Minibinder mutations against an SMI1 / KNR4 family protein

The target was an SMI1 / KNR4 family protein from Gammaproteobacteria.

Target sequence: MLDKTEISRSINRITSNEYYEGDFGDCVEDIDKILNDVDKSLWESIPKEYIEFLSQFGFGELDAAFYLDDGPIPYTTIFNREIDLYKGMYVFAGNSSDILYAFDSLNNWRVVTLGSEALEVTKVADSFEEFIVERLGYIEELAESRLDS

Starting binder sequence: MSEELREEFLAKGGSPIKAFRIERAARKAVENNDRDYLLFRVRDIMDPELRELFDLEEFVDLVLEGQ

This is the structural model for those sequences.
Amino acid sequence: MLDKTEISRSINRITSNEYYEGDFGDCVEDIDKILNDVDKSLWESIPKEYIEFLSQFGFGELDAAFYLDDGPIPYTTIFNREIDLYKGMYVFAGNSSDILYAFDSLNNWRVVTLGSEALEVTKVADSFEEFIVERLGYIEELAESRLDS
Amino acid sequence: MSEELREEFLAKGGSPIKAFRIERAARKAVENNDRDYLLFRVRDIMDPELRELFDLEEFVDLVLEGQ
């Protein structure tokens, strides 16, 4: 379950920083539209806290180190080809270094990174909630370090 | 963006990931009628070497024409 007060506080601190150059904050209004690219047989298994996050907190660019897409994207939409290693991957976020964060729908929708230069899958979290709490904390830390420079 | 522009972008060292990000920014720019937003995002998304291989104003206009 999402800690909404902490998440809201983190987002506010990130987006109110004088060095903030992102566009985060538009919320998803039509859930069925964002699920359109996901196999319908998988819709009930999509992490509910992820859907809740998109509708209550939003999507977009938070930092060079992190942006959130407006819905889950099959990896083939991005790469325009089949990649056996990436089977079942739905991209939902990324960074400026061409690292993609994806859900692995074949392994309980855990969060992984997909490599950009070399094909590689690396697990980073067991759930979206674990991932997003850690990620927002990291982005807050980066924002604070820029103020201390 | 057109298939031709995408092919040029990739051939000059762009990536499928960067192309996707630019297309998403373009849709937002059209929705908000904000060309300057797209130009800003393209500069941010392209690394310095890639930016030198394009006329960014022309690139942005071509991307918007494909919307």

All structures and binding outcomes here were predicted by computation, and none was measured.

Trial 1 made Arg6→His + Phe20→Met in the starting binder. Arg6, in helix 1, had grazed target Ile78 and Asn80, while Phe20, in helix 2, had rested against target Ile73, Thr77 and Ile78. The variant's predicted affinity came out far behind that of the start, which remained the working design. No reliable binding pose emerged. Losing the ring from a largely nonpolar patch may have hurt, but the mutations were not tested separately.

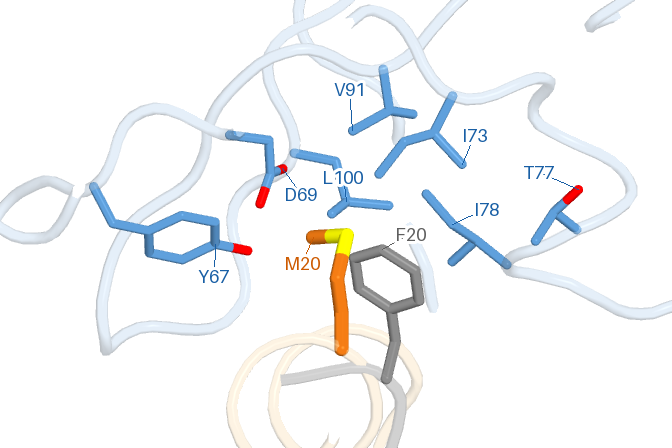
Phe20→Met, with the old side chain in gray, the new one in orange and target residues, including Ile73, Thr77 and Ile78, in blue. Only one of the repeated predictions is pictured each time, with dashes for its possible hydrogen bonds; the text counts only contacts that most of the models share.

Trial 2 introduced Ser15→Arg + Lys18→Glu. Binder Ser15, in a loop, had hydrogen-bonded to target Asp98, and Lys18, in helix 2, had formed a salt bridge with the same aspartate. Under these mutations, predicted affinity moved sharply downward. The binder could not be placed with confidence, plausibly because Asp98 had lost its original polar partners and would have faced another negative charge.

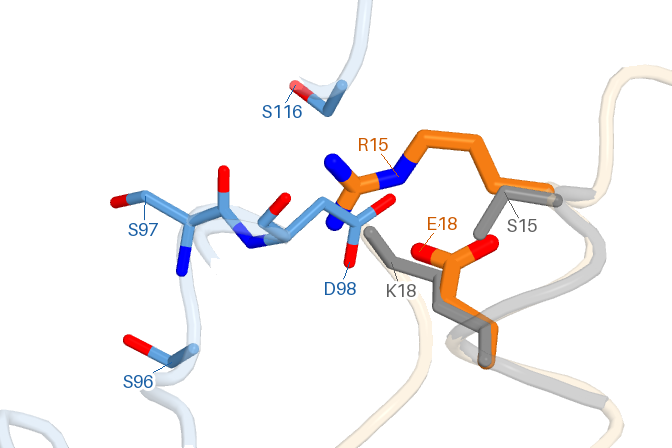
Ser15→Arg + Lys18→Glu, laid onto the earlier design's pose, near target Ser96, Ser97, Asp98 and Ser116.

Trial 3 tested Ile17→Leu + Lys28→Arg in helix 2. Ile17 had packed against target Asp98 and Leu100, and Lys28 had paired with target Asp23 and Asp26. The variant was predicted to lose much of its affinity. It gave no dependable pose, so no contacts could explain why such conservative changes cost so much.

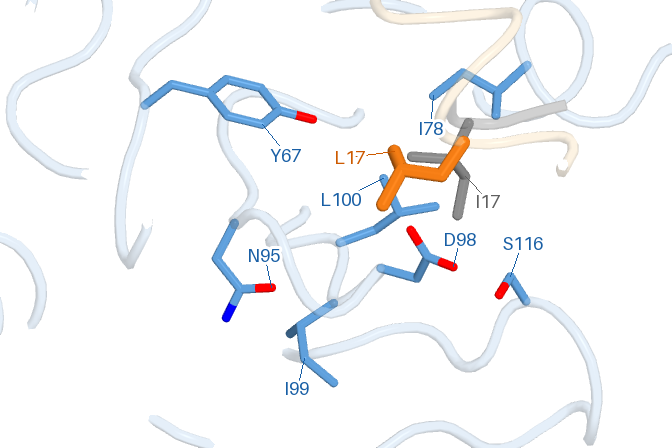
Ile17→Leu among target Tyr67, Ile78, Asp98 and Leu100.

Trial 4 examined Arg41→Tyr in helix 3. The arginine had hydrogen-bonded to the backbone of target Glu21 and lain against target Glu61 in a salt bridge. Modelled binding was diminished. The tyrosine only brushed Glu61, and binder Tyr37 lost its hydrogen bond to target Asp23, although binder Arg6 settled against target Asn80. A neutral ring was probably a poor substitute for a positive charge among these acids.

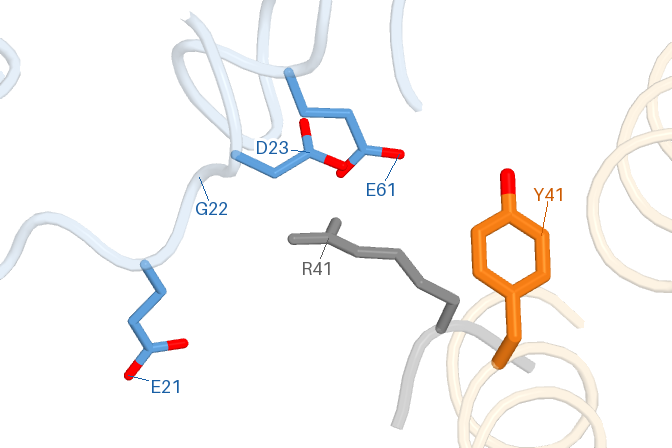
Arg41→Tyr beside target Glu21, Asp23 and Glu61.

Trial 5 made Asp44→Arg in helix 3, where the aspartate had no lasting contact with the target. Compared with the working design, this binder showed a gain in predicted affinity, and the mutation was carried forward. Arg44 formed salt bridges with target Glu21 and Glu61. Binder Arg24 switched from target Asp69 to Asp70, and binder Lys18 stopped packing against target Asp98 but kept its salt bridge. The longer side chain may have helped by reaching the target, though the contacts did not establish that its charge was responsible.

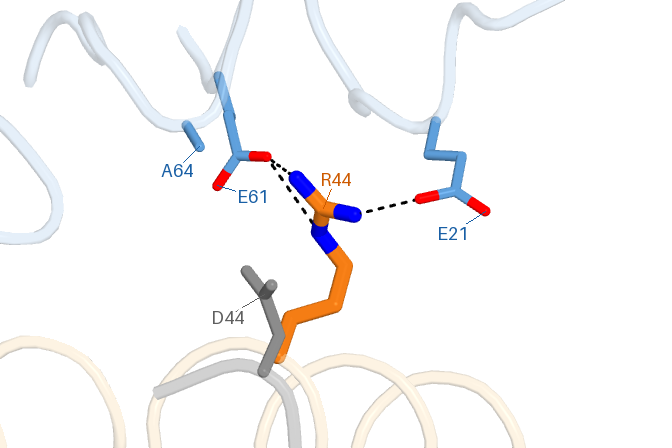
Asp44→Arg with target Glu21, Glu61 and Ala64.

Trial 6 combined Ile17→Val + Glu49→Arg. Binder Ile17 had sat against target Asp98 and Leu100, while Glu49, in helix 4, had no stable partner on the target. Predicted affinity came out about even with the working design, and neither mutation was kept. Val17 preserved the packing and Arg49 stayed out of the interface, suggesting that a smaller β-branched residue was enough at position 17.

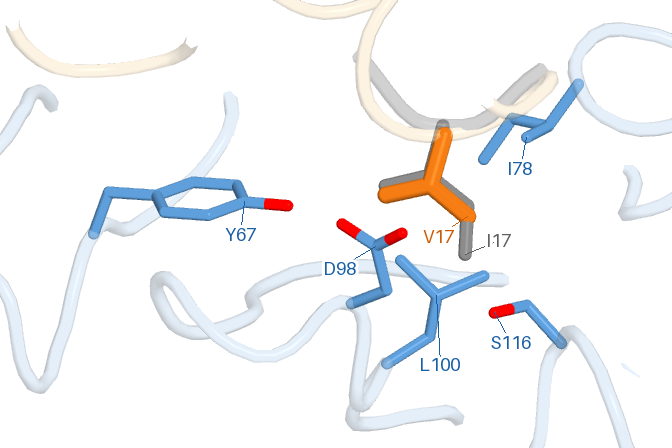
Ile17→Val near target Asp98, Leu100 and Ser116.

Trial 7 introduced Leu38→Ile + Arg41→Val in helix 3. Leu38 had made no persistent target contact, whereas Arg41 in the working design had salt bridges to target Asp23 and Glu61. Computed affinity moved steeply downward. Neither new residue engaged the target, and binder Lys28 lost its bridges to target Asp23 and Asp26. Given trial 4, removing the arginine was the likelier cause, although Ile38 could have contributed.

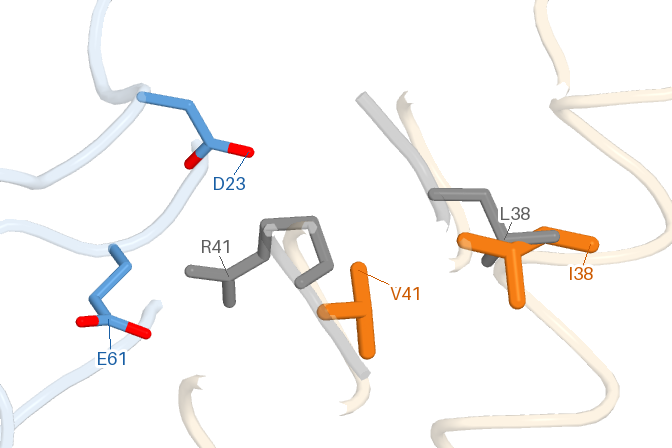
Leu38→Ile + Arg41→Val with target Asp23 and Glu61.

Trial 8 tested Arg6→Gln + Lys18→Phe. Binder Arg6 had lightly touched target Ile78 and Asn80, and Lys18 had paired with target Asp98. The variant was expected to lose a great deal of affinity. No convincing complex was found. As in trial 2, the lysine's charge had been removed, but a second mutation again clouded the cause.

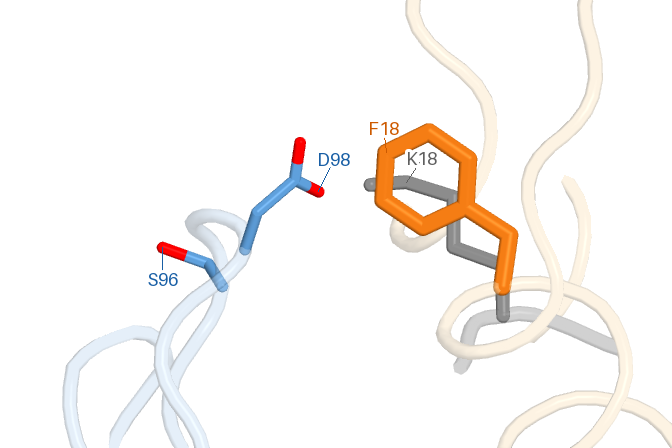
Lys18→Phe beside target Ser96 and Asp98.

Trial 9 examined Lys18→Tyr alone, at the binder's salt bridge to target Asp98. Predicted binding was greatly diminished. The model could not settle on a pose, so a change at this position was sufficient to disrupt the predicted complex. A bulky, neutral ring presumably could not stand in for an amine next to the carboxylate.

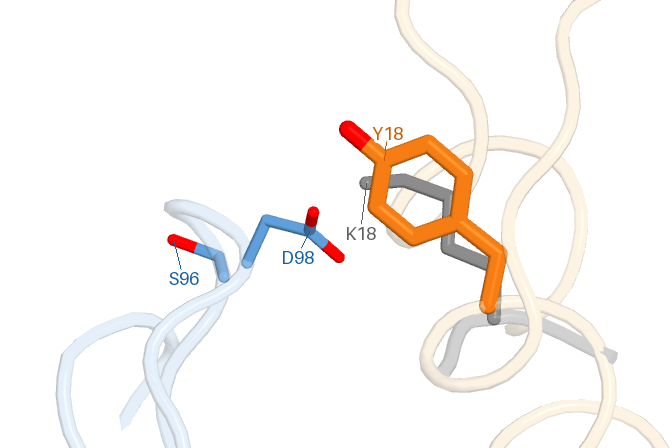
Lys18→Tyr beside target Ser96 and Asp98.

Trial 10 made Lys18→Met, replacing the binder's charged partner for target Asp98 with a neutral chain of similar shape. Against the working design, this binder showed a large loss of predicted affinity. Met18 only skimmed Asp98, while binder Arg24 regained a bridge to target Asp69. Because methionine retains much of lysine's length and flexibility, the result pointed to the charge as the important feature.

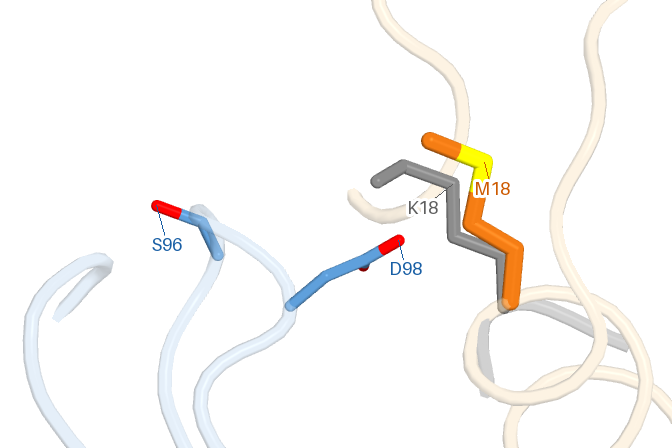
Lys18→Met beside target Ser96 and Asp98.

Trial 11 introduced Arg44→Glu, reversing the charge of the binder residue that had bridged target Glu21 and Glu61. Predicted affinity came out roughly even, and the working design kept Arg44. Glu44 sat close to those same acids, and binder Arg41 lost its bridge to Glu61, while binder Arg24 gained one and packed against target Tyr67. That rearrangement may have offset the repulsion, but the contacts did not fully explain the result. Position 44 apparently did not require a positive charge.

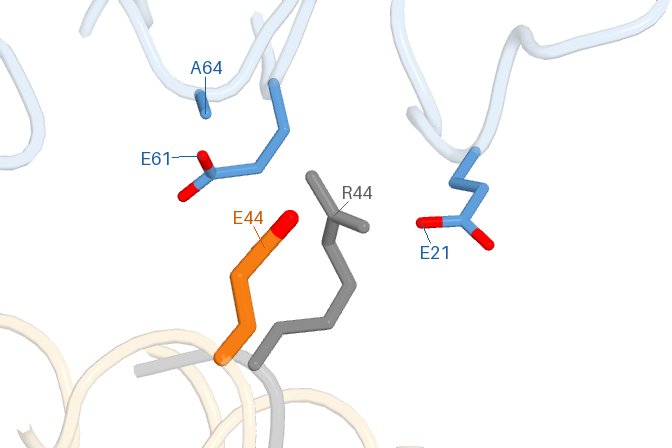
Arg44→Glu with target Glu21, Glu61 and Ala64.

Trial 12 tested Arg21→Val in helix 2. The arginine had formed a salt bridge with target Glu61 and leaned on target Tyr67. Under this mutation, modelled affinity dropped a long way. Val17's neighbor on the helix was now a short nonpolar residue that still touched Tyr67 but offered nothing to Glu61, and binder Arg41 also stopped packing against that glutamate. The loss of reach and charge was the likely cause.

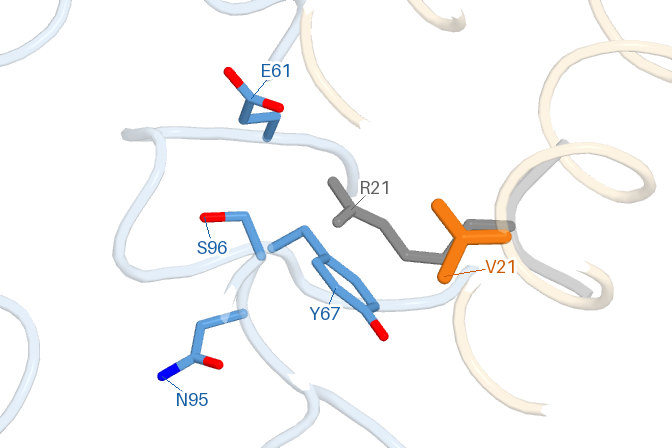
Arg21→Val among target Glu61, Tyr67, Asn95 and Ser96.

Trial 13 made Ile17→Asn, where the binder's isoleucine had nestled against target Asp98 and Leu100. The variant was predicted to lose affinity heavily. Asn17 still touched Leu100 and hydrogen-bonded to target Tyr67, and binder Lys18 gained a hydrogen bond to the backbone of target Ser96. These bonds probably did not repay the cost of stripping water from an amide in a site suited to a nonpolar group.

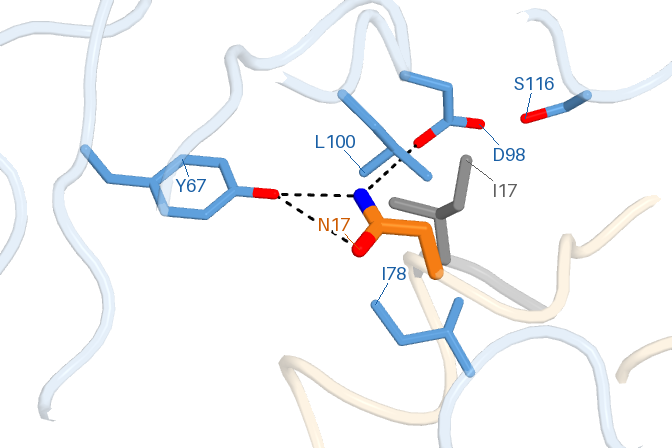
Ile17→Asn among target Tyr67, Asp98 and Leu100.

Trial 14 examined Ser15→Gln + Lys18→Asn, changing the binder residues that had held target Asp98 by a hydrogen bond and a salt bridge. Computed binding was severely diminished. There was no trustworthy pose to inspect. The result fitted the earlier Lys18 variants and suggested that neutral hydrogen-bond donors were insufficient, though the effect of changing Ser15 remained unknown.

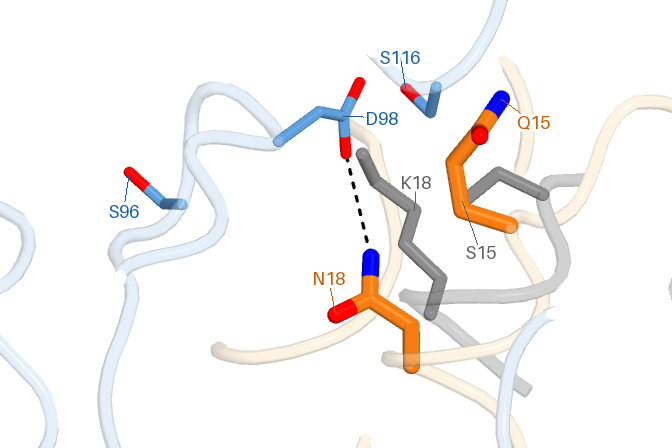
Ser15→Gln + Lys18→Asn near target Ser96, Asp98 and Ser116.

Trial 15 combined Phe20→Tyr + Arg21→Met. Binder Phe20 had covered target Ile73, Thr77 and Ile78, and Arg21 had engaged target Glu61 and Tyr67. Relative to the working design, this binder showed a loss of predicted affinity. Tyr20 hydrogen-bonded to target Asp69 and packed against it, Ile73 and Ile78, while Met21 lay against target Tyr67, Asn95 and Ser96. The new contacts may not have made up for the missing bridge to Glu61, but neither mutation was isolated.

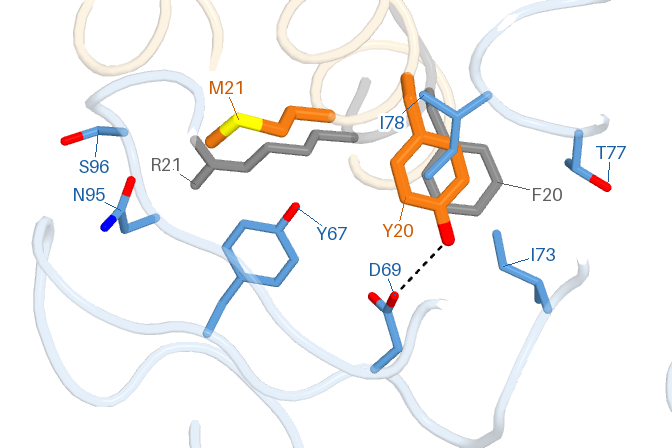
Phe20→Tyr + Arg21→Met with target Tyr67, Asp69, Ile73, Ile78 and Asn95.

Trial 16 introduced Phe20→Met + Arg21→Tyr, again replacing the binder's ring on the target Ile73 patch and its arginine at target Glu61 and Tyr67. Predicted affinity came out behind the working design. Met20 retained only target Ile78, and Tyr21 packed against target Tyr67 and Asp69, hydrogen-bonding to the latter. Binder Lys28 and Tyr37 let go of target Asp23. Thinner nonpolar packing and lost charge pairing could both have contributed.

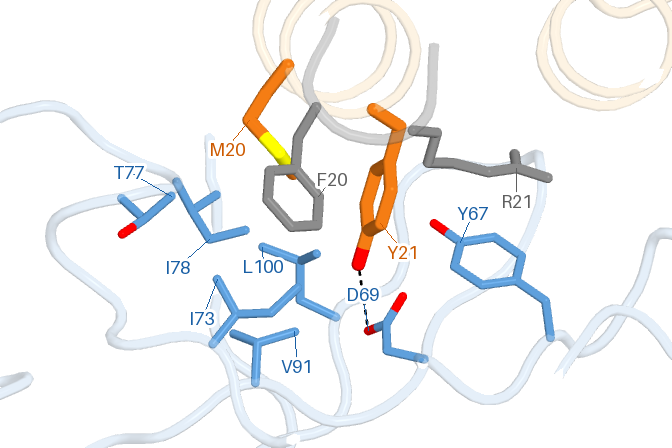
Phe20→Met + Arg21→Tyr with target Tyr67, Asp69, Ile73 and Ile78.

Trial 17 tested Ile17→Val + Lys28→Arg. Binder Ile17 had touched target Asp98 and Leu100, and Lys28 had bridged target Asp23 and Asp26. Predicted affinity moved upward, and both mutations entered the working design. Val17 kept the same partners. Arg28 kept the salt bridges, hydrogen-bonded to the backbone of Asp23 and packed against target Asp23, Asp26 and Phe59, while binder Arg27 gained a bridge to target Asp70. Since Val17 had seemed neutral in trial 6, arginine's broad guanidinium group was the likelier source of the gain, though it was never tested alone. In hindsight, Leu17, which branches differently from isoleucine and valine, was the likelier problem in trial 3.

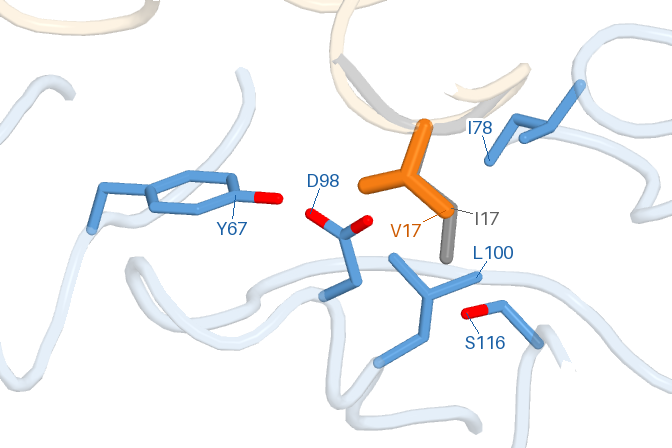
Ile17→Val among target Tyr67, Ile78, Asp98 and Leu100.

Trial 18 made Pro16→His + Arg44→Tyr. Pro16, in helix 2, had just reached target Ile78, and binder Arg44 had bridged target Glu21 and Glu61. The variant was expected to lose affinity by a wide margin. His16 remained marginal, while Tyr44 lay against the glutamates and hydrogen-bonded to the backbone of target Ala64. The bridges from binder Arg41 to Glu61 and from binder Arg27 to target Asp70 disappeared. The ring may have disturbed the charged network, or losing proline may have altered the start of helix 2.

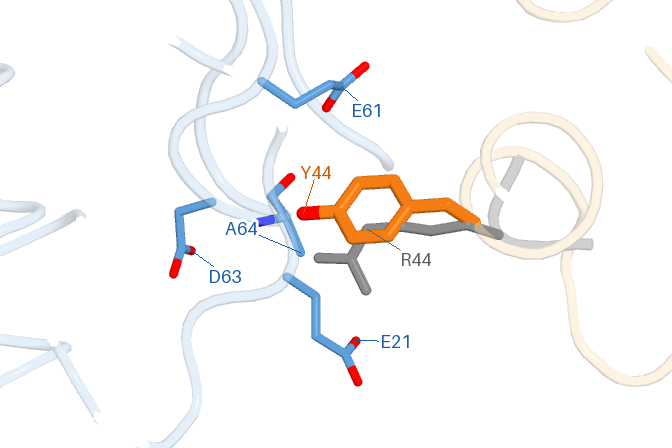
Arg44→Tyr with target Glu21, Glu61, Asp63 and Ala64.

Trial 19 examined Lys18→Tyr in the updated working design, where the lysine had still paired with target Asp98. Predicted binding was greatly diminished, and the mutation was dropped. As in trial 9, no reliable pose was found, suggesting that the gain elsewhere had not made this salt bridge dispensable.

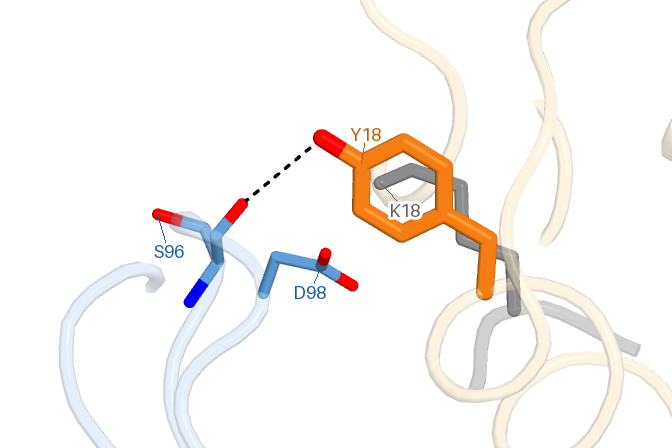
Lys18→Tyr near target Ser96 and Asp98.

The best design overall came from trial 17 and carried Ile17→Val + Lys28→Arg + Asp44→Arg. Its predicted binding was far better than that of the start, and its interface was modelled with confidence.

Final binder sequence: MSEELREEFLAKGGSPVKAFRIERAARRAVENNDRDYLLFRVRRIMDPELRELFDLEEFVDLVLEGQ

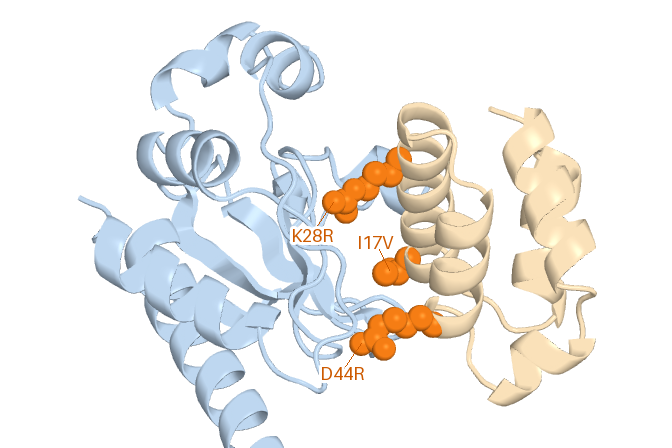
The whole final complex, with the target in pale blue, the binder in pale orange and the side chains that differ from the start as orange spheres.

The predictions favored a binder whose helices 2 and 3 presented long, positive side chains to the target's acids. Single mutations gave the clearest support to binder Lys18 at target Asp98, binder Arg21 at target Glu61 and Tyr67, and binder Arg41 at target Asp23 and Glu61. Arginine also appeared to suit binder position 28, facing target Asp23, Asp26 and Phe59. At binder position 44 it was preferred to aspartate, although glutamate did about as well as arginine. Binder Arg6, Ser15, Arg24, Arg27 and Tyr37 supplied further polar contacts whose individual worth was not tested.

Alongside the charges, the predictions favored a nonpolar, β-branched residue at binder position 17 against target Leu100, and were consistent with keeping binder Phe20 on target Ile73, Thr77 and Ile78, though it was only ever changed together with another residue. They argued against asparagine and probably leucine at position 17, and against giving up the positive charge at binder positions 18, 21 or 41, even where the replacement made new contacts.